# Reading an antibody interface with a phage protein

The target is a phage protein, or possibly one domain of it.

Target sequence: MIEIDIKADLERLTGLSAYPVALPSSVLEGIVYQRISDPKMITGLAKTSLVQARFQITFQIPNDYSKALKLEKTVLSAWEGITHGYIGSYPVQAVQRGNFIQYKEEQTENRVIWRVTRDFIMTYPEDAE

Its binding site centers on the Asn63–Asp64 loop and the following helix, flanked by Leu13–Tyr19, Val27–Glu29 and a strand-and-loop patch around Asn110.

The binder is an antibody Fv whose heavy chain (HC) and light chain (LC) are each numbered sequentially.

Starting sequences: VH: QVQLVESGGGVVRPGRSLRLSCAASGFTISDDKMNWVRQAPGKGLEWVAYIESIVGDKYYRDSVKGRFTISRDDSKNTLYLQMNSLRTEDTAVYYCAREYTEFIPGVGYVDRIDVWGLGTTVTVSS VL: DIVMTQSPLSLSVTPGEPASISCRSSQSLTRSNGKSMLDWYLQKPGHSPQLLIYLASNRFSGVPDRFSGSGSGTEYTLKISRVEAEDVGVYYCMQDYDFPYTFGQGTKLEIK

Folding the sequences together gives this model.
């Protein structure tokens, strides 16, 4: 599953722990990855297992917006523009940048949580291993 | 070369105000987190205030909340500490300090206070 | 507020001999990724503080290898393998785990 390689590569690139769908309640600083959609591609050639999946990557950082932006930029620079390459050990045909969303959550007088979210559009064979 | 130079300290009576300045060179002050740290005569270090990079969210130690304001002027590359309603216990050397975020291979993104100014002295006495 | 407690508060050391300073926090400084948000500073007489160790064990650029840091959770140690004359000053631990940032009381190191 590509999610195993996404998790590993996010952790390698940033030094933060990455989690599917949501951070555990005990975790203030980390990365969330989530598959949003994965429609099959029609290529007009022989049968393929290619999907064009949308993955949403959220960088959650307390009190430091600049750090959240730096982390997003690091992953963006590593992944966007991959063509016939890999995420970790998972083969991908293409990775493109998608939408960008930011949230500020004021939890207490001394704690603001920043969530910087970038979508990646990944084209890959869904049955690869 | 990254450098921080404080100014604006002095001797004042309780209840009065002072504004400290910290001129930064060698980096853009809005790109990094900035701190004020103070040291009373013969005492240890005490964190006072912090301003977040870019958007400039501010945090203070409890004993100065409502009296002190950290700010910066990006056009002058200068950090400020406005100190109102000064008390004798505010007597200290005040340092400005940069808190820098850097990617370190094998470690990840790291925050650390890496550069300190020389300090400016504030004396509050009757 | 996280309370940082250093011991000893004062050290007198013969040049060339080791020194050890401990720092204890009132709660864990270790985040879920295993990183401990604990830094060590030296303030030499008449000078502003300078960073020695960050994330409990990493030497800052230009810091001699006779300085080493260790620890996790609530207990941390700074060691100097062979004290030299330029090591004189006050050593502080600081946590940046949560606001307000807090320092230990300081440990004054002197040469016998």
């Amino acid at each position: 599953m590509i999610e195993i390689d996404i998790k590993a590569d996010l952790e390698r690139l940033t030094g933060l722990s990455a989690y599917p769908v949501a951070l555990p309640s005990s975790v203030l600083e980390g990365i969330v990855y989530q598959r949003i959609s994965d429609p099959k591609m029609i290529t007009g050639l022989a049968k393929t297992s290619l999907v064009q999946a949308r993955f949403q990557i959220t960088f959650q950082i307390p009190n430091d917006y600049s750090k959240a932006l730096k982390l997003e930029k690091t992953v963006l620079s590593a992944w966007e523009g991959i063509t016939h390459g890999y995420i970790g050990s998972y083969p991908v045909q293409a990775v493109q940048r998608g939408n960008f969303i930011q949230y500020k959550e004021e939890q207490t007088e001394n704690r603001v949580i920043w969530r910087v979210t970038r979508d990646f559009i990944m084209t890959y064979p869904e049955d690869a291993e | 070369q990254v450098q921080l130079v404080e100014s604006g300290g002095g001797v004042v009576r309780p209840g009065r105000s002072l504004r400290l300045s910290c001129a930064a060179s060698g980096f853009t002050i809005s790109d990094d987190k900035m701190n004020w740290v103070r040291q009373a005569p013969g005492k240890g270090l005490e964190w006072v205030a912090y301003i977040e990079s870019i958007v400039g969210d501010k945090y203070y130690r409890d004993s100065v909340k409502g009296r002190f304001t950290i700010s910066r002027d990006d056009s002058k590359n200068t950090l400020y500490l406005q100190m109102n309603s000064l008390r004798t216990e505010d007597t200290a050397v005040y340092y400005c300090a940069r808190e820098y975020t850097e990617f370190i291979p094998g470690v990840g993104y790291v925050d650390r206070i890496d550069v300190w100014g020389l300090g400016t002295t504030v004396t509050v006495s009757s | 507020d996280i309370v940082m407690t250093q011991s000893p508060l004062s050290l007198s050391v013969t040049p060339g001999e080791p020194a050890s300073i401990s720092c204890r926090s009132s709660q864990s400084l270790t985040r879920s990724n295993g990183k401990s948000m604990l830094d060590w500073y030296l303030q030499k007489p008449g000078h502003s503080p300078q960073l020695l160790i960050y994330l409990a064990s990493n030497r800052f650029s230009g810091v001699p290898d006779r300085f080493s840091g260790s620890g996790s959770g609530t207990e941390y140690t700074l060691k100097i393998s062979r004290v030299e004359a330029e090591d004189v000053g006050v050593y502080y631990c600081m946590q940046d785990y949560d606001f307000p940032y807090t320092f230990g009381q300081g440990t004054k190191l002197e040469i016998k």

All structures and binding effects here are computed, and none has been tested experimentally. Each mutant is compared with the parent, the best design up to that point.

## Around the central loop and helix

What happens when HC Y59N and HC D111L are combined?

The pair is predicted to weaken binding greatly and is dropped. In the parent, HC Tyr59 hydrogen-bonds to target Asn63 and rests against Asn63 and Asn110, while HC Asp111 forms a salt bridge with target Lys67. Losing a ring and a charge could each hurt, but the mutant cannot be placed reliably on the target.

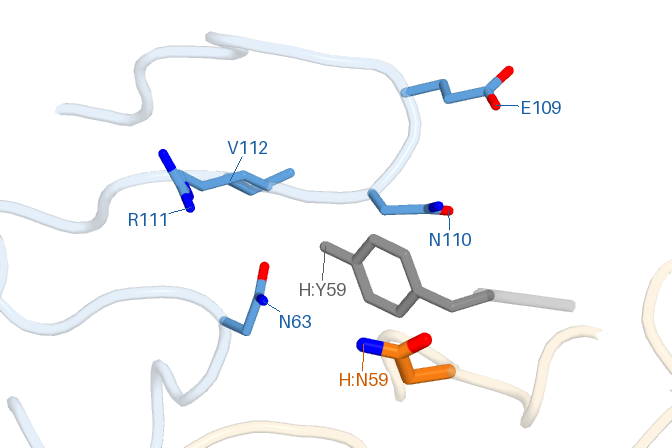
HC Y59N, with the old side chain gray, the new one orange, and target Asn63 and Glu109–Val112 blue. These views use one predicted model apiece and draw its polar contacts as dashes; the text counts only contacts that most of the models share.

How does LC D98Q fare?

It comes out ahead in the prediction and becomes the parent. LC Asp98 forms a salt bridge with target Arg111, which glutamine only grazes. The contacts do not explain the gain, though a neutral amide may be easier to shield from water.

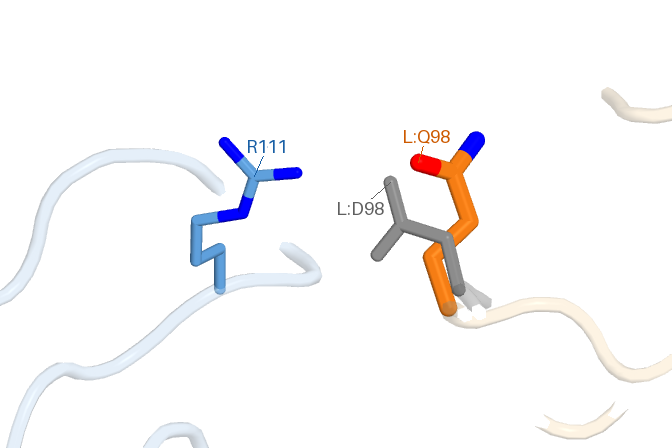
LC D98Q beside target Arg111.

What follows from HC K33I, T101Y and Y109H together?

This mutant underperforms badly in silico and is discarded. In the parent, HC Lys33 pairs with target Asp64, HC Thr101 skims target Asp64 and Lys70, and HC Tyr109 lies against target Leu71 and Thr74, hydrogen-bonding to the latter. No dependable complex emerges, so lost charge pairing, crowding and poorer helix coverage all remain possible causes.

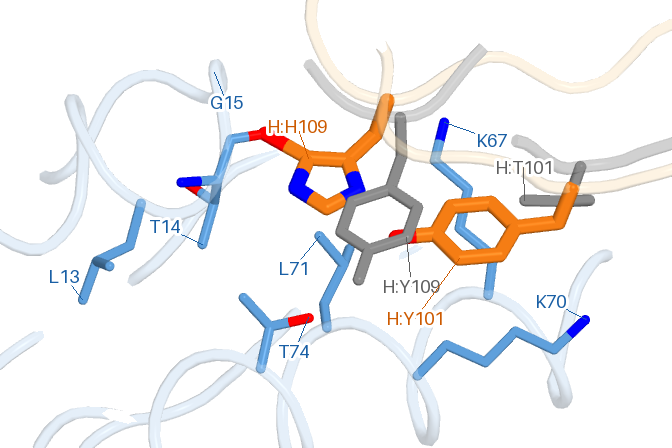
HC Y109H and T101Y near target Lys67, Lys70, Leu71 and Thr74.

What does LC F99N do?

Predicted binding weakens sharply, so the parent stays. LC Phe99 sits against target Asn63 and Asn110, whereas the mutant's placement is uncertain. A small amide probably cannot replace the ring's broad surface.

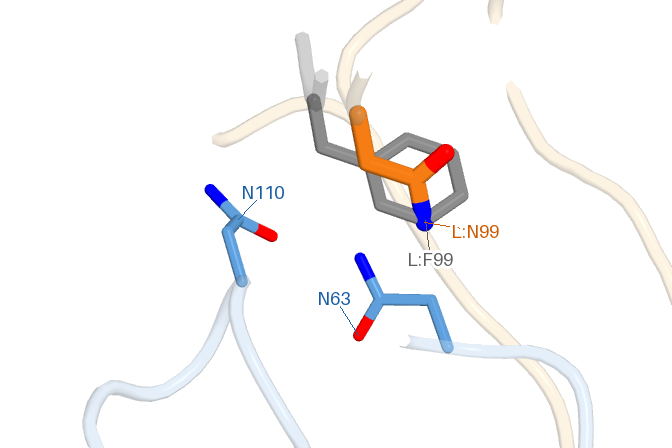
LC F99N beside target Asn63 and Asn110.

## The rim at CDR-H2 and CDR-L1

Does HC G56D matter?

It outperforms the parent by a wide margin in silico and is carried forward. Neither residue touches the target steadily. Nearby, HC Tyr50 gains a hydrogen bond to the backbone of target Asn63, and HC Glu52 settles against Asn63 while losing its bond to the target's Ser66 backbone. Replacing flexible glycine may reshape the loop.

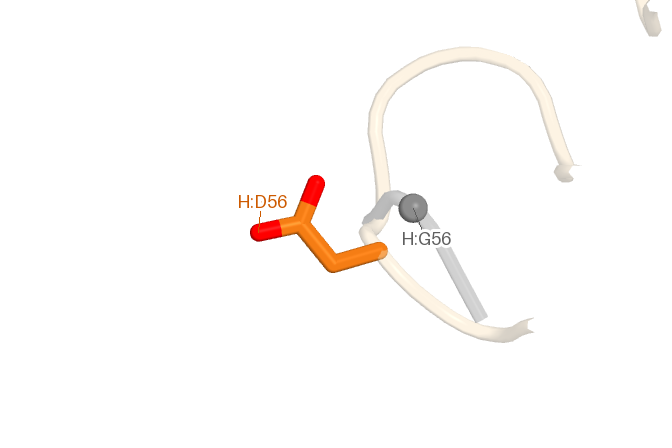
HC G56D, with no target residue near enough to show.

Where does LC T30V leave the design?

Predicted binding is essentially unchanged, and the swap is not kept. Neither of these similarly shaped side chains holds a target contact, although LC Ser32 picks up a hydrogen bond to the backbone of target Glu29.

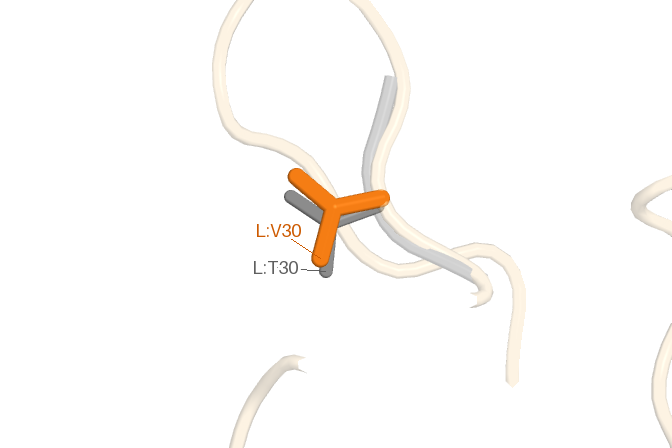
LC T30V, with no target residue within drawing range.

What if LC T30V comes with LC S32T?

The pair finishes about level in the prediction and is set aside. LC Val30 still has no steady partner. LC Thr32 keeps serine's contact with target Val27 and adds backbone-mediated hydrogen bonds with Ser17 and Glu29. However, HC Tyr50 loses its bond to target Asn63, possibly offsetting those additions.

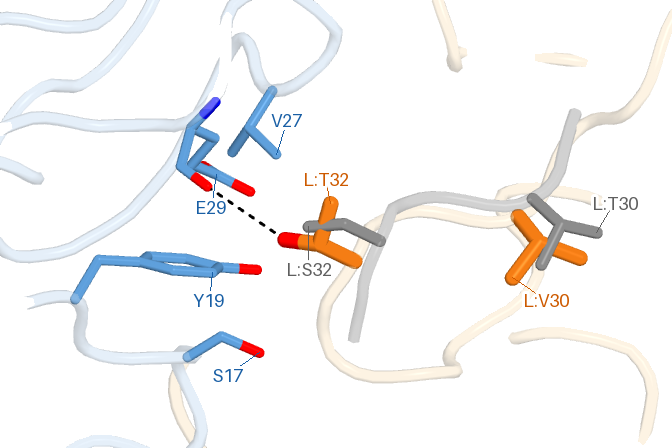
LC S32T and T30V with target Ser17, Tyr19, Val27 and Glu29.

## The heavy chain facing target Asn63–Lys67

How do HC E52D, Y59F and D111I perform together?

They come out far behind in the prediction and are dropped. With no trustworthy bound structure, the causes are inferred. Shortening HC Glu52 may break its hydrogen bond to the target's Tyr65 backbone, phenylalanine lacks the hydroxyl for bonding to target Asn63, and isoleucine cannot pair with target Lys67.

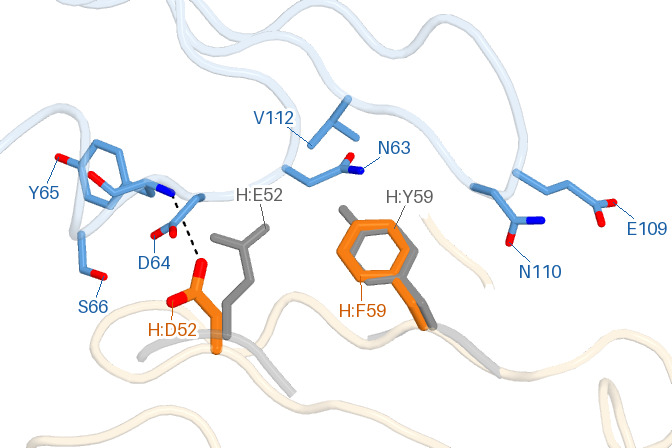
HC Y59F and E52D near target Asn63–Ser66 and Asn110.

What about HC D111W alone?

It is predicted to weaken binding severely and is rejected. Although HC Asp111 lies near the like-charged target Asp64, it also bridges to Lys67. Tryptophan yields no reliable binding geometry. Its bulk may contribute, but the lost salt bridge would also fit the mutants carrying leucine or isoleucine here.

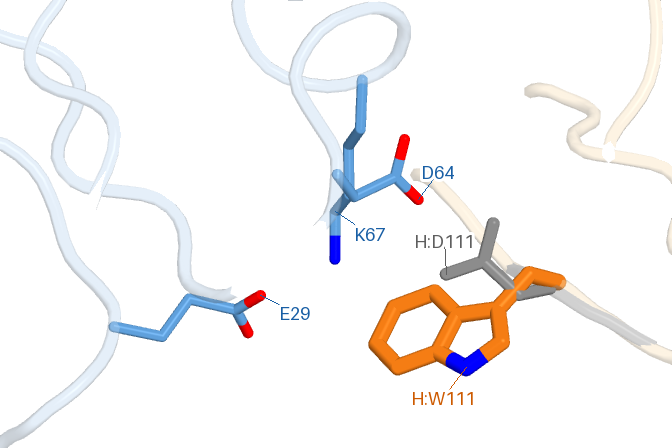
HC D111W among target Glu29, Asp64 and Lys67.

## The light-chain loops and their surroundings

What is the effect of LC R31Y with LC F99S?

The mutant underperforms in silico, leaving the parent in place. LC Arg31 only brushes target Leu28, Glu29 and Pro62, whereas tyrosine leans on Glu29 and hydrogen-bonds to it. LC Ser99, however, scarcely reaches target Asn63 and Asn110. Elsewhere, HC Glu52 gains a bond to target Trp114, HC Tyr109 loses packing against target Thr74, and LC Asn33 loses its bond to target Gly15. Given F99N, the missing ring is a plausible cause.

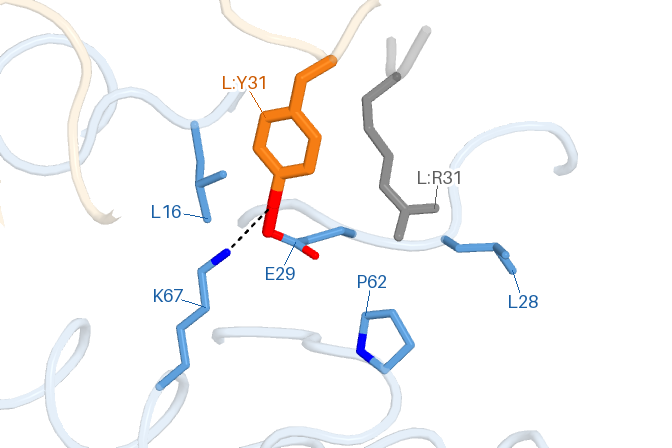
LC R31Y near target Leu28, Glu29 and Pro62.

How does the design respond to HC P105E and LC N33E?

Together they are predicted to strengthen binding, and both are kept. HC position 105 has no lasting contact before or after. LC position 33 exchanges a hydrogen bond to the target's Gly15 backbone for packing against Leu16 and a bond from its own backbone to Ser17. HC Glu52 and LC Ser32 gain bonds to target Trp114 and Ser17, respectively, while HC Lys65 loses packing against target Glu109. CDR-L1 may sit better, but neither swap is tested alone.

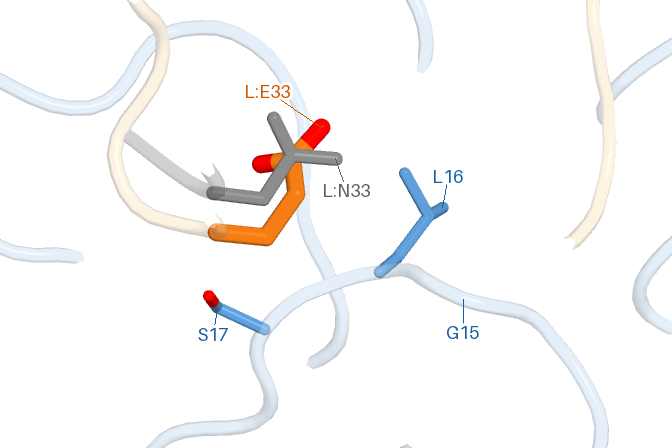
LC N33E beside target Gly15, Leu16 and Ser17.

What does LC S32T do in this parent?

It roughly ties in silico and is not adopted. Serine's hydrogen bonds to target Ser17 and Tyr19 give way to packing against Leu16, perhaps an even trade. Meanwhile, LC Gln98 bonds to target Arg111, and HC Asp111 approaches the like-charged target Glu29.

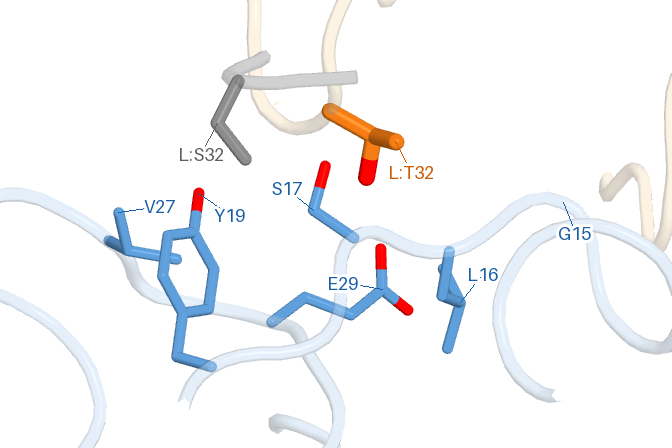
LC S32T near target Leu16, Ser17 and Tyr19.

And LC T30V, S32T and F60D in combination?

This mutant comes out ahead in the prediction and becomes the parent. LC Thr32 replaces serine's bonds with packing against target Leu16 and hydrogen bonds to the Ser17 and Glu29 backbones. LC positions 30 and 60 hold no steady contact either way. HC Glu52 and Lys65 gain packing against target Asp64 and Glu109, respectively, though HC Asp111 again nears target Glu29. F60D is the new ingredient, but its contribution is not isolated.

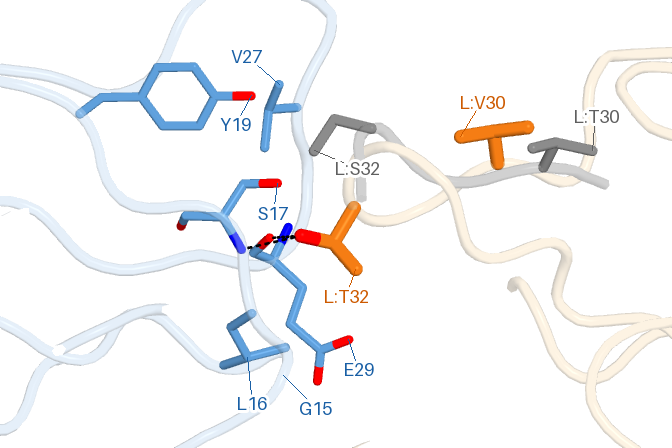
LC S32T and T30V with target Leu16, Ser17, Tyr19 and Glu29.

How does LC F99H compare?

Predicted binding holds about steady, so phenylalanine stays. Histidine gives up contact with target Asn110 but still rests against Asn63 and adds a hydrogen bond to it. Alongside the asparagine and serine mutants, this suggests that a flat ring matters more than hydrophobicity.

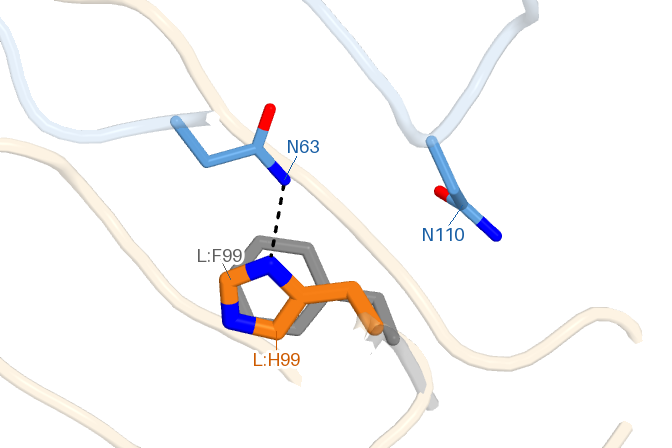
LC F99H beside target Asn63 and Asn110.

## The whole interface

The best design carries HC G56D and P105E with LC T30V, S32T, N33E, F60D and D98Q. It far outperforms the starting design in silico, and its interface is modeled with confidence.

Final sequences: VH: QVQLVESGGGVVRPGRSLRLSCAASGFTISDDKMNWVRQAPGKGLEWVAYIESIVDDKYYRDSVKGRFTISRDDSKNTLYLQMNSLRTEDTAVYYCAREYTEFIEGVGYVDRIDVWGLGTTVTVSS VL: DIVMTQSPLSLSVTPGEPASISCRSSQSLVRTEGKSMLDWYLQKPGHSPQLLIYLASNRDSGVPDRFSGSGSGTEYTLKISRVEAEDVGVYYCMQDYQFPYTFGQGTKLEIK

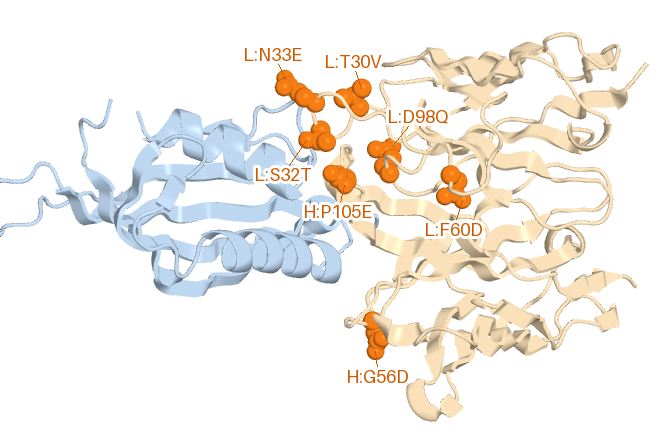
The final complex, with the target pale blue, the binder pale orange and side chains changed from the start as orange spheres.

The predictions favor rings against target Asn63 and Asn110: phenylalanine or histidine at LC 99, and probably tyrosine at HC 59. They also favor aspartate at HC 111, opposite target Lys67. HC Lys33 supplies a charge partner for target Asp64, HC Glu52 provides hydrogen bonds, and HC Tyr109 covers the helix. These three look worth keeping, though they are changed only in groups.

Elsewhere, the models prefer aspartate at HC 56 and neutral glutamine at LC 98, and they accept serine or threonine at LC 32. Added acidic residues at the periphery accompany several predicted gains, without evidence that charge is the cause. The swaps to avoid are those that put small polar residues in place of the central rings or hydrophobic ones in place of the heavy chain's central salt bridges.